# A nanobody on the helical face of FliJ

## The site on FliJ

Near the end of the target chain, a tryptophan stands out from a helix whose neighbouring residues are mostly small alanines. A broad aromatic surface like this offers a binder something to pack against, but it is ringed by charged side chains that want partners of their own. The target is the flagellar protein FliJ from Nitrosomonadaceae, a chaperone-like part of the flagellar export machinery. The binder is a nanobody, numbered here sequentially along the chain.

Target sequence, FliJ: MNPTVQSPKTIADHEALARRYENEAKIMLAKIQEQKILLEKYDEESNRYGQEAEKGIFNTHRLRGDDENYFFAKRAKDNKLKSQALIRSYEKLAEEIMSRAALHWKVVTESK

Starting nanobody: QVQLVESGGGLVRPGGSLRLSCAASGSISSINAMGWYRQAPGKQRELVARILSGGLTYYADSVKGRFTISRDNAKNAVYLQMNSLKPEDTAVYYCNADDEDDPLVEYWGQGTQVTVSS

Modelled complex:
Amino acid sequence: MNPTVQSPKTIADHEALARRYENEAKIMLAKIQEQKILLEKYDEESNRYGQEAEKGIFNTHRLRGDDENYFFAKRAKDNKLKSQALIRSYEKLAEEIMSRAALHWKVVTESK
Amino acid sequence: QVQLVESGGGLVRPGGSLRLSCAASGSISSINAMGWYRQAPGKQRELVARILSGGLTYYADSVKGRFTISRDNAKNAVYLQMNSLKPEDTAVYYCNADDEDDPLVEYWGQGTQVTVSS
Repeated sequence: MNPTVQSPKTIADHEALARRYENEAKIMLAKIQEQKILLEKYDEESNRYGQEAEKGIFNTHRLRGDDENYFFAKRAKDNKLKSQALIRSYEKLAEEIMSRAALHWKVVTESK
Repeated sequence: QVQLVESGGGLVRPGGSLRLSCAASGSISSINAMGWYRQAPGKQRELVARILSGGLTYYADSVKGRFTISRDNAKNAVYLQMNSLKPEDTAVYYCNADDEDDPLVEYWGQGTQVTVSS
């Protein structure tokens, strides 16, 4: 058939590329799931340390907002935002990769 | 060895709905992606919809917005909800699955007839 550099030439080549893109999209989905687990953890930490920081402010009426609980609550919130941004990036990439897979599946389907 | 059994085909008027089901049995621990193909008389078989084990989906342009693929991993089943059916959707619908460890190993159902007619 056609031994060209990186271009699909046969139905088998298109099928292989479609499946390769699907595997790449599955990797992005795994990364999304990892970040969702972290997001849930950060959300719980933000709520817990935020409540403890408010108790400290009420009890002392001082600039204890710099104490451990305030620091940990802020860090958890910042990490939550980072995880959300990563999820959006991985979702966009997964959609682009699946669109590439679909183009190759169209060629395979039309020849079956 | 994996066996796929389709059900839910039939005769329906234009604008109607059908839900196709496909259940896998046998050595099912390794199923990766599942999907639906269709073939009308005198036409090439075409991919209708495909769903990966992780839930990612895609659809043929001709069915987007009308068909929805879904999967029940606990039952190793795939479903195709077909709404707003048109005469052009008339075909034999085949369930397909591939192996998690070797995607070149495919399994096919016997097919179920869908007829959309006045």

The tryptophan is W105. Around it on the target lie M98, A101 and A102, and on a second helical stretch R19, E22, A25, K26 and L29. Every effect on binding reported below comes from a computed estimate, not an experiment, and the structures are modelled too.

## CDR2 and CDR3 at the helical face

The first design changed R to Y at position 50, in CDR2, and D to N at position 98, in CDR3. In the R50Y, D98N variant, recognition of the target was predicted to be poorer. The model could not place either the starting nanobody or this variant reliably, so no contacts explain the result. Both changes removed a charge, which may matter against so charged a surface, but the two effects cannot be separated. The start remained the reference.

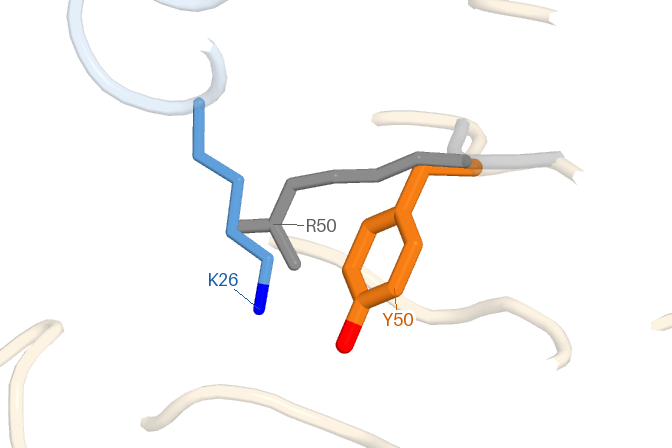
R50Y, with the old side chain in gray, the new one in orange and the target's K26 in blue; the old binder is laid onto the new pose. In every panel, a dashed line is a polar contact in that particular model; only those that persist from model to model count as bonds in the text.

The next design changed G to S at position 54 and Y to R at position 58, both in CDR2. Against the target, the G54S, Y58R variant was predicted to perform worse than the running best. Again there was no dependable pose before or after. One change added a small polar group and the other swapped an aromatic ring for a positive charge; the model does not show which mattered. The reference stayed as it was.

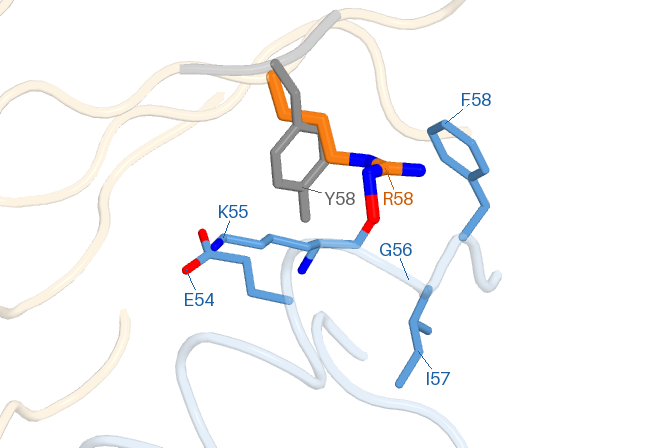
Y58R, with the old binder laid onto the new pose, beside target residues E54, K55, G56, I57 and F58.

The following design changed Y to S at position 58 and P to Q at position 103, in CDR3. Regarding the target, the Y58S, P103Q variant was predicted to be a far better binder than the running best. It could now be placed with some assurance. S58 made only slight contact with the target's M98 and A102, while Q103 lay against R19 and its backbone hydrogen-bonded to that residue. The polar glutamine plausibly suits the arginine, though the pair of changes was never split. Both were carried forward in the new reference.

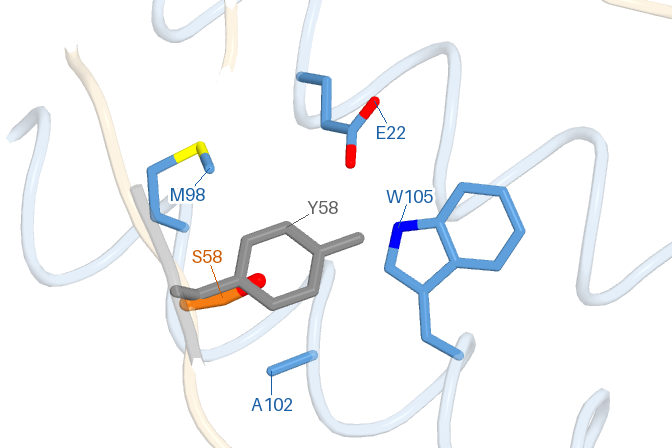
Y58S near the target's E22, M98, A102 and W105.

## The CDR2 loop against M98 and L29

From that reference, a design changed G to I at position 54 and S to G at position 58. The G54I, S58G change seems to hurt badly, by prediction. In the reference, G54 grazed the target's L29 and S58 grazed M98 and A102; in the variant neither residue had a reliable placement. Bulk at 54 may have been unwelcome, or the lost side chain at 58 may have counted, and the test cannot tell them apart. The reference was kept.

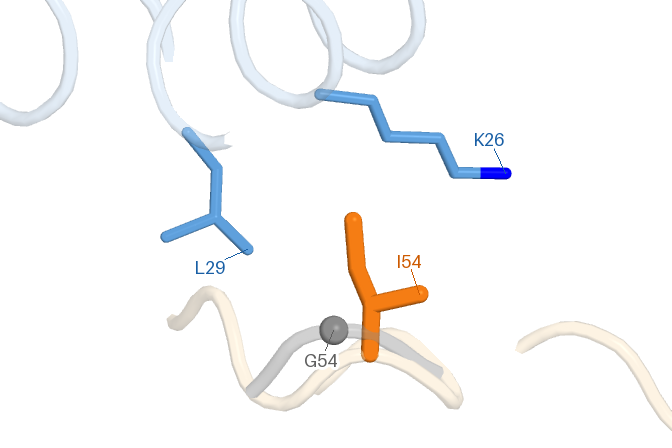
G54I near the target's K26 and L29.

Next came a single change, S to M at position 58. In the S58M variant, recognition of the target was predicted to be better. Where S58 had touched little, M58 packed on the target's E22, M98, A101, A102 and W105. The binder's R50 no longer packed on E22. A long, flexible, greasy side chain probably covers this mixed surface of alanines, methionine and tryptophan better than a short polar one. M58 was carried forward.

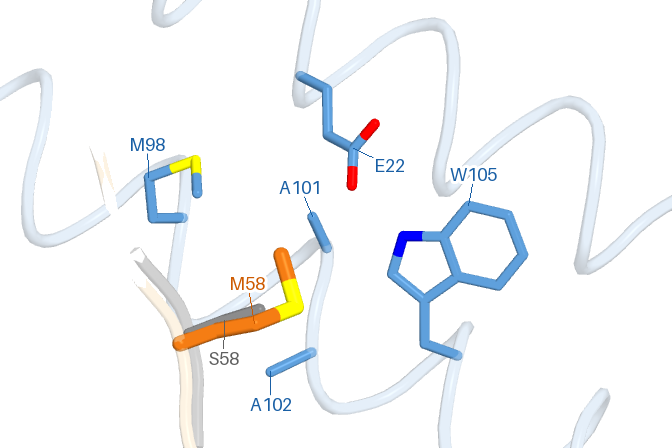
S58M near the target's E22, M98, A101, A102 and W105.

The next design changed L to F at position 52, in the middle of CDR2. Against the target, the L52F variant was predicted to perform far worse than the running best. L52 had packed on the target's E22, K26 and M98, and with phenylalanine there the model lost any dependable pose. The larger, rigid ring may not fit the space that leucine filled. L52 stayed in the reference.

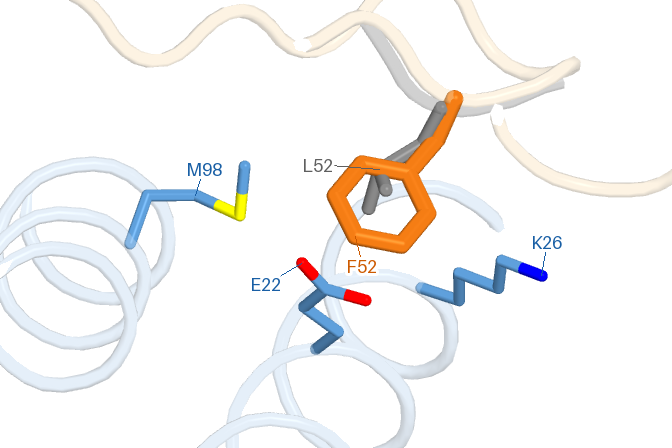
L52F, laid onto the earlier design's pose, near the target's E22, K26 and M98.

## Position 50 beside E22 and W105

A further design changed R to E at position 50 and G to Y at position 54. Regarding the target, the R50E, G54Y variant was predicted to be a far worse binder than the running best. In the reference, R50 formed a salt bridge with the target's E22 and packed on W105, despite sitting close to the like-charged R19. In the variant the binder settled in a different pose, where E50 hydrogen-bonded to Y21 and Y54 packed on L93 and E96, also hydrogen-bonding to E96. An acid cannot pair with E22 as arginine does, but Y54 may have contributed too. The reference was unchanged.

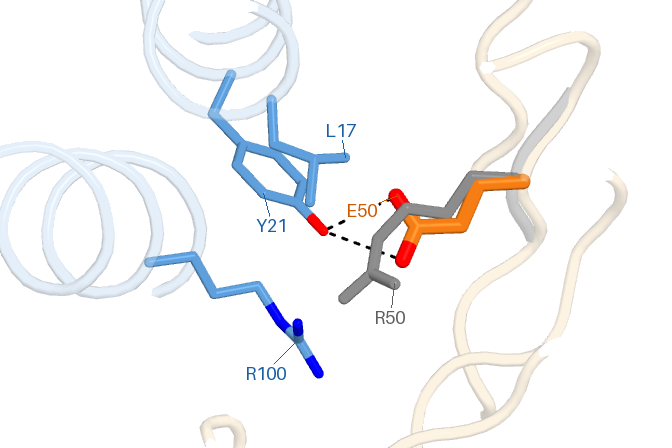
R50E, with the old binder laid onto the new pose, near the target's L17, Y21 and R100.

The next design tested position 50 alone, changing R to N. The R50N change seems to hurt a great deal, by prediction. Once more the binder took up a different pose, with N50 hydrogen-bonded to the target's Y21 in place of R50's salt bridge to E22 and packing on W105. Asparagine is polar but uncharged and shorter, so it probably could not replace that pairing. R50 was retained.

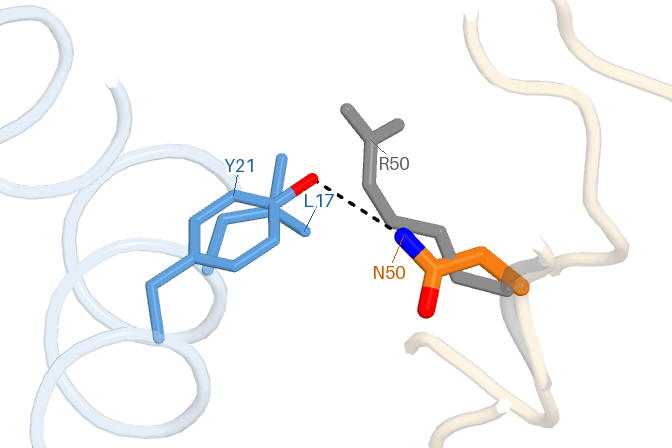
R50N, with the old binder laid onto the new pose, near the target's L17 and Y21.

## CDR2 along the two helices

Position 58 came up again, with M changed to F. In the M58F variant, recognition of the target was predicted to be far poorer. F58 still packed on the target's A102 and W105, but the packing on E22, M98 and A101 was gone. The binder's R50 regained packing on E22, which evidently did not compensate. A stiff ring may be less able than methionine to follow several neighbours at once. M58 remained.

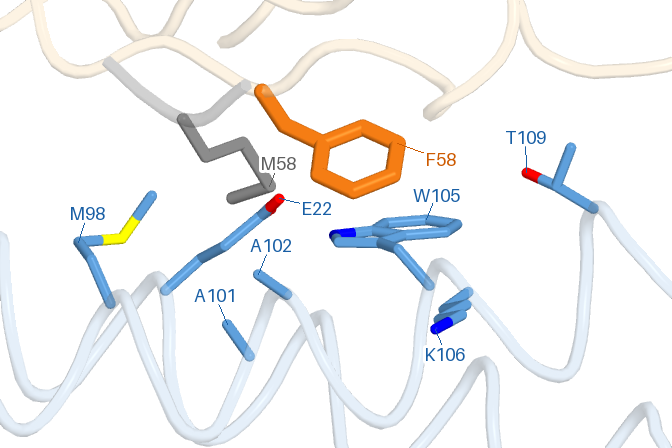
M58F near the target's E22, M98, A101, A102, W105, K106 and T109.

The next design changed G to F at position 54, this time alone. Against the target, the G54F variant was predicted to perform far worse than the running best. G54 had only brushed L29, whereas F54 packed on the target's A25, K26 and L29. Elsewhere, the binder's N32 lost a hydrogen bond to K26 and L52 lost its packing there. The added bulk seems to have gained contacts at its neighbours' expense. G54 was kept.

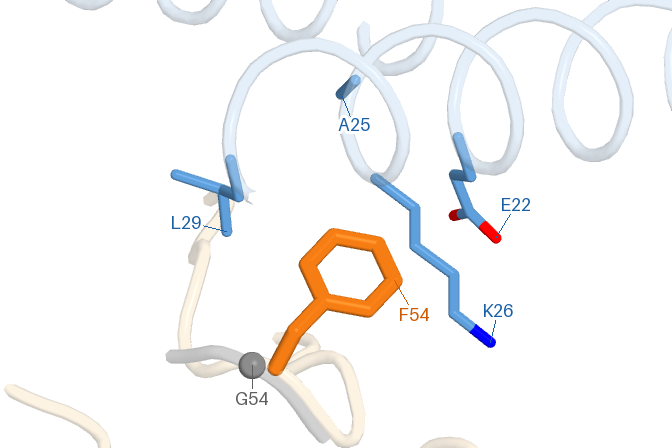
G54F near the target's E22, A25, K26 and L29.

At position 52, a design changed L to G. Regarding the target, the L52G variant was predicted to be a far worse binder than the running best. The leucine's packing on the target's E22, K26 and M98 disappeared, and no trustworthy pose replaced it. Glycine has no side chain to fill that space, which probably accounts for the loss. L52 stayed.

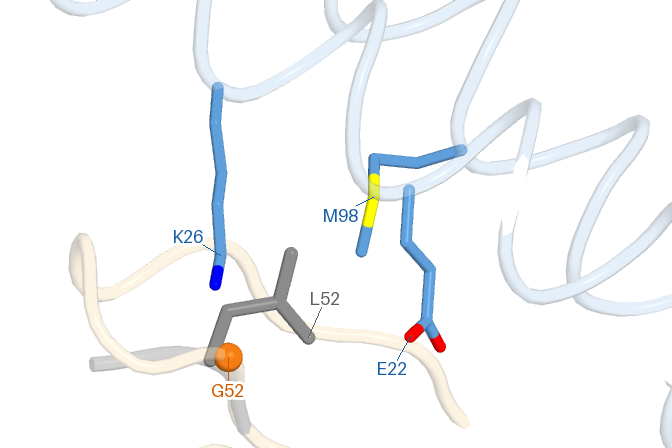
L52G, laid onto the earlier design's pose, near the target's E22, K26 and M98.

## Across CDR3 and CDR2

In CDR3, the next design changed E to R at position 100. The E100R change seems to do almost nothing, by prediction. Neither side chain held a lasting contact with the target, so even a full reversal of charge had little to act on. The variant was not carried forward, and E100 stayed in the reference.

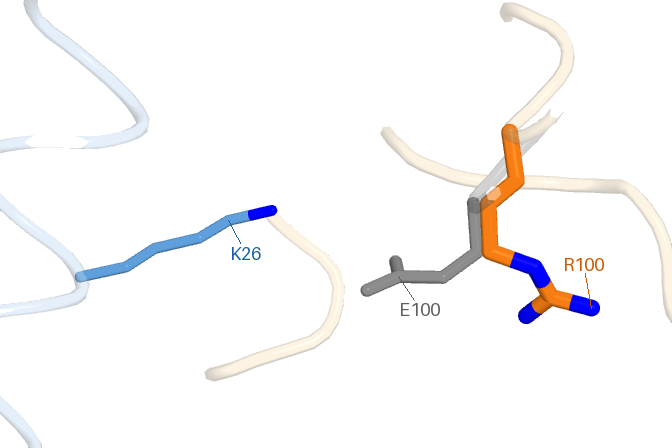
E100R near the target's K26.

Another design changed R to V at position 50. In the R50V variant, recognition of the target was predicted to be far poorer. The salt bridge to the target's E22 and the packing on W105 gave way to no dependable pose. Valine is greasy but carries no charge, so it would leave E22 without its partner. R50 was retained.

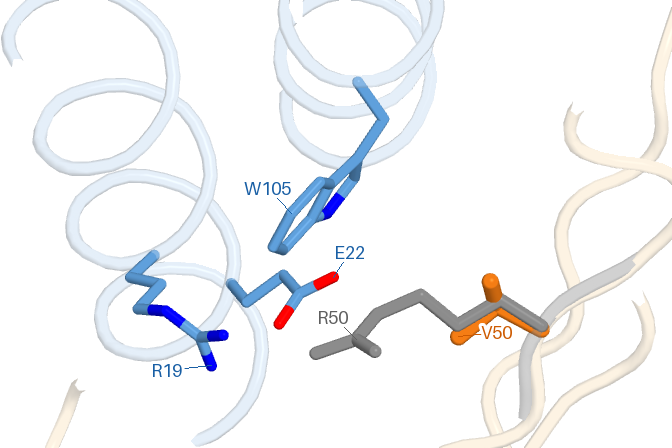
R50V, laid onto the earlier design's pose, near the target's R19, E22 and W105.

The next design changed L to R at position 56, further along CDR2. Against the target, the L56R variant was predicted to perform far worse than the running best. L56 had packed on the target's A25, L29 and M98, and the variant could not be placed reliably. A charged side chain is probably a poor substitute on such a greasy patch. L56 was kept.

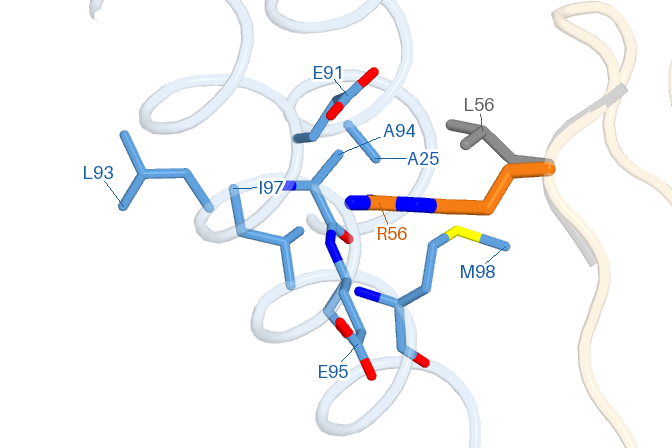
L56R, laid onto the earlier design's pose, near the target's A25, E91, L93, A94, E95, I97 and M98.

Position 58 was then changed from M to R. Regarding the target, the M58R variant was predicted to be a far worse binder than the running best. Methionine's packing on E22, M98, A101, A102 and W105 was lost, with no dependable pose in its place. Arginine is long enough to reach, but its charge is likely ill suited to the alanines and M98. M58 stayed in the reference.

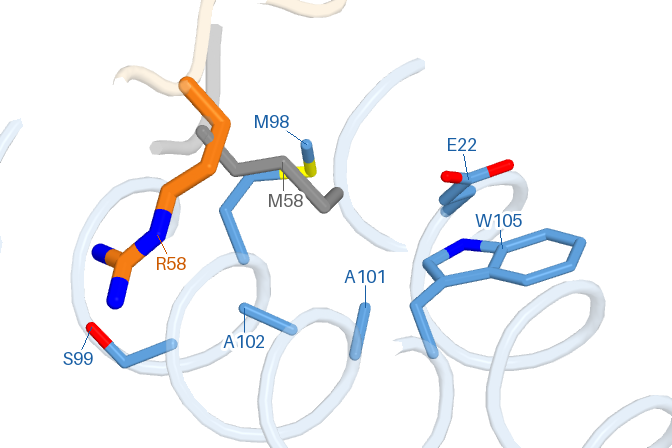
M58R near the target's E22, M98, S99, A101, A102 and W105.

## CDR1 and CDR3 near R19 and K26

In CDR1, a design changed N to S at position 32. The N32S change seems to do next to nothing, by prediction. N32 had hydrogen-bonded to the target's K26, and S32 made no lasting contact. The binder's E106 also moved out of its unfavorable closeness to the target's E15, which may have offset the lost bond. The reference kept N32.

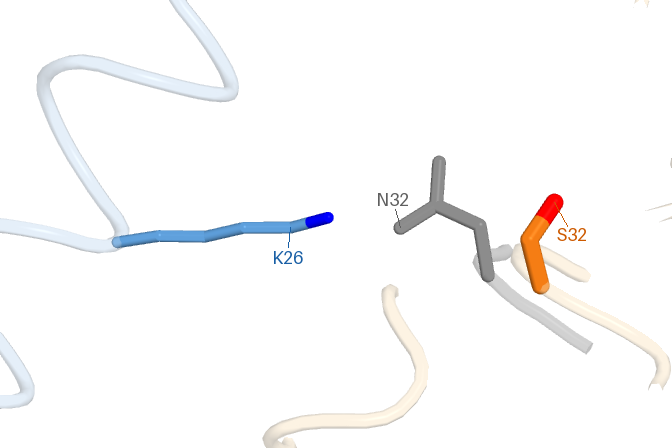
N32S near the target's K26.

The next design changed D to E at position 98, in CDR3. In the D98E variant, recognition of the target was predicted to be better. Both acids formed a salt bridge with the target's R19, so the charge pairing was preserved. Elsewhere, the binder's L56 gained packing on K26, E106 lost its closeness to E15, and Q103 lost its backbone hydrogen bond to R19. The longer glutamate may suit R19 better, but these mixed shifts do not settle the cause. E98 was carried forward.

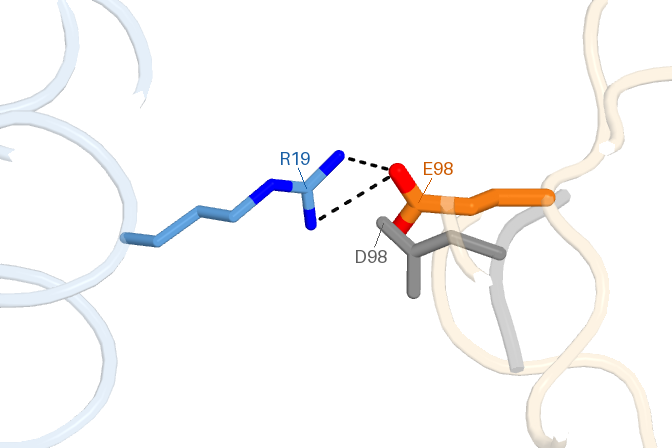
D98E near the target's R19.

From the new reference, a design changed N to G at position 32 and V to E at position 105, in CDR3. Against the target, the N32G, V105E variant was predicted to perform about on par with the running best. N32 now only skimmed the target's R19 and K26, and G32 made no steady contact. Position 105 had none before or after. With so little contact at stake, a small effect is unsurprising. Neither change was adopted.

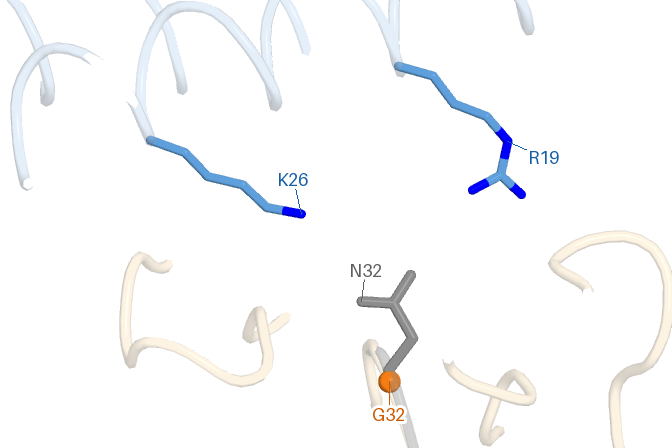
N32G near the target's R19 and K26.

## The far end of CDR2

Position 58 was changed once more, from M to Y. Regarding the target, the M58Y variant was predicted to be a far worse binder than the running best. Y58 packed only on the target's A102, giving up E22, M98, A101 and W105, and the binder's L56 lost its packing on K26. As with phenylalanine, a rigid aromatic ring seems to cover this surface less fully than methionine. M58 stayed.

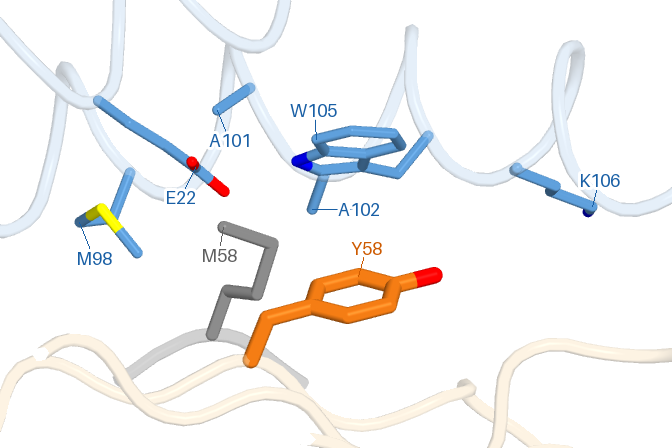
M58Y near the target's E22, M98, A101, A102, W105 and K106.

## The final complex

The best design overall was the reference reached with D98E. It differs from the start by Y58M, P103Q and D98E, and was predicted to bind far better.

Final nanobody: QVQLVESGGGLVRPGGSLRLSCAASGSISSINAMGWYRQAPGKQRELVARILSGGLTMYADSVKGRFTISRDNAKNAVYLQMNSLKPEDTAVYYCNAEDEDDQLVEYWGQGTQVTVSS

In its modelled complex, the binder's R50 pairs with E22 and packs on W105, while M58 covers E22, M98, A101, A102 and W105. L52 and L56 fill the greasy ground between the helices. E98 pairs with R19, Q103 hydrogen-bonds to and packs on R19, and E106 forms a salt bridge with K112. The framework also takes part: L47 packs on W105 and T109, Y37 and R45 pack on T109, and Q44 packs on E110 and hydrogen-bonds to its backbone.

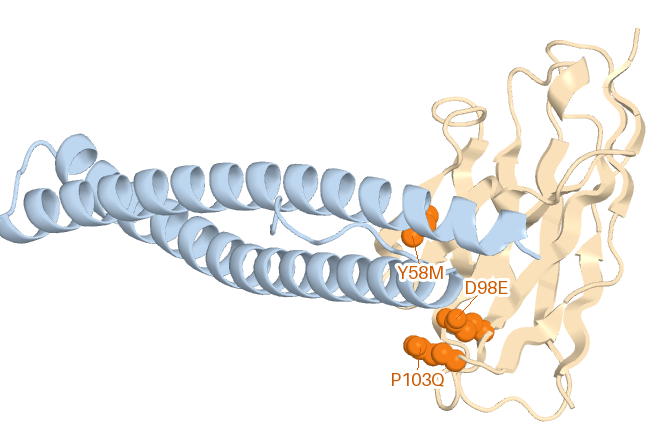
The whole final complex, with the target in pale blue, the binder in pale orange and the side chains that differ from the start as orange spheres.

## What this target wants from a binder

The predictions favor a binder that answers both the charges and the greasy surface of this face. At position 50 they favor arginine, which pairs with the target's E22 and lies against W105. Every replacement ranked lower, and the single changes to asparagine and valine show that neither polarity nor greasiness alone was enough.

At position 58 they favor a long, flexible, uncharged side chain. Methionine outdid serine, phenylalanine, tyrosine and arginine in direct comparisons. At position 52 they favor leucine, since both a larger ring and an empty glycine ranked far lower. Leucine also looks right at position 56, although only arginine was tried against it.

At position 98 an acid is favored to meet R19, with glutamate ahead of aspartate; the poorer result with asparagine came alongside a change at 50. Glutamine at 103 contacts R19 in the final model, but its own contribution remains untested because it arrived together with a change at 58.

The predictions advise against bulk at position 54. Phenylalanine alone ranked far lower there, and the other replacements, all tested in pairs, also fell short. Positions 32 and 100 appear tolerant, as does 105, tested only alongside a change at 32. They are less promising places to seek large gains than the CDR2 residues facing E22, M98 and W105.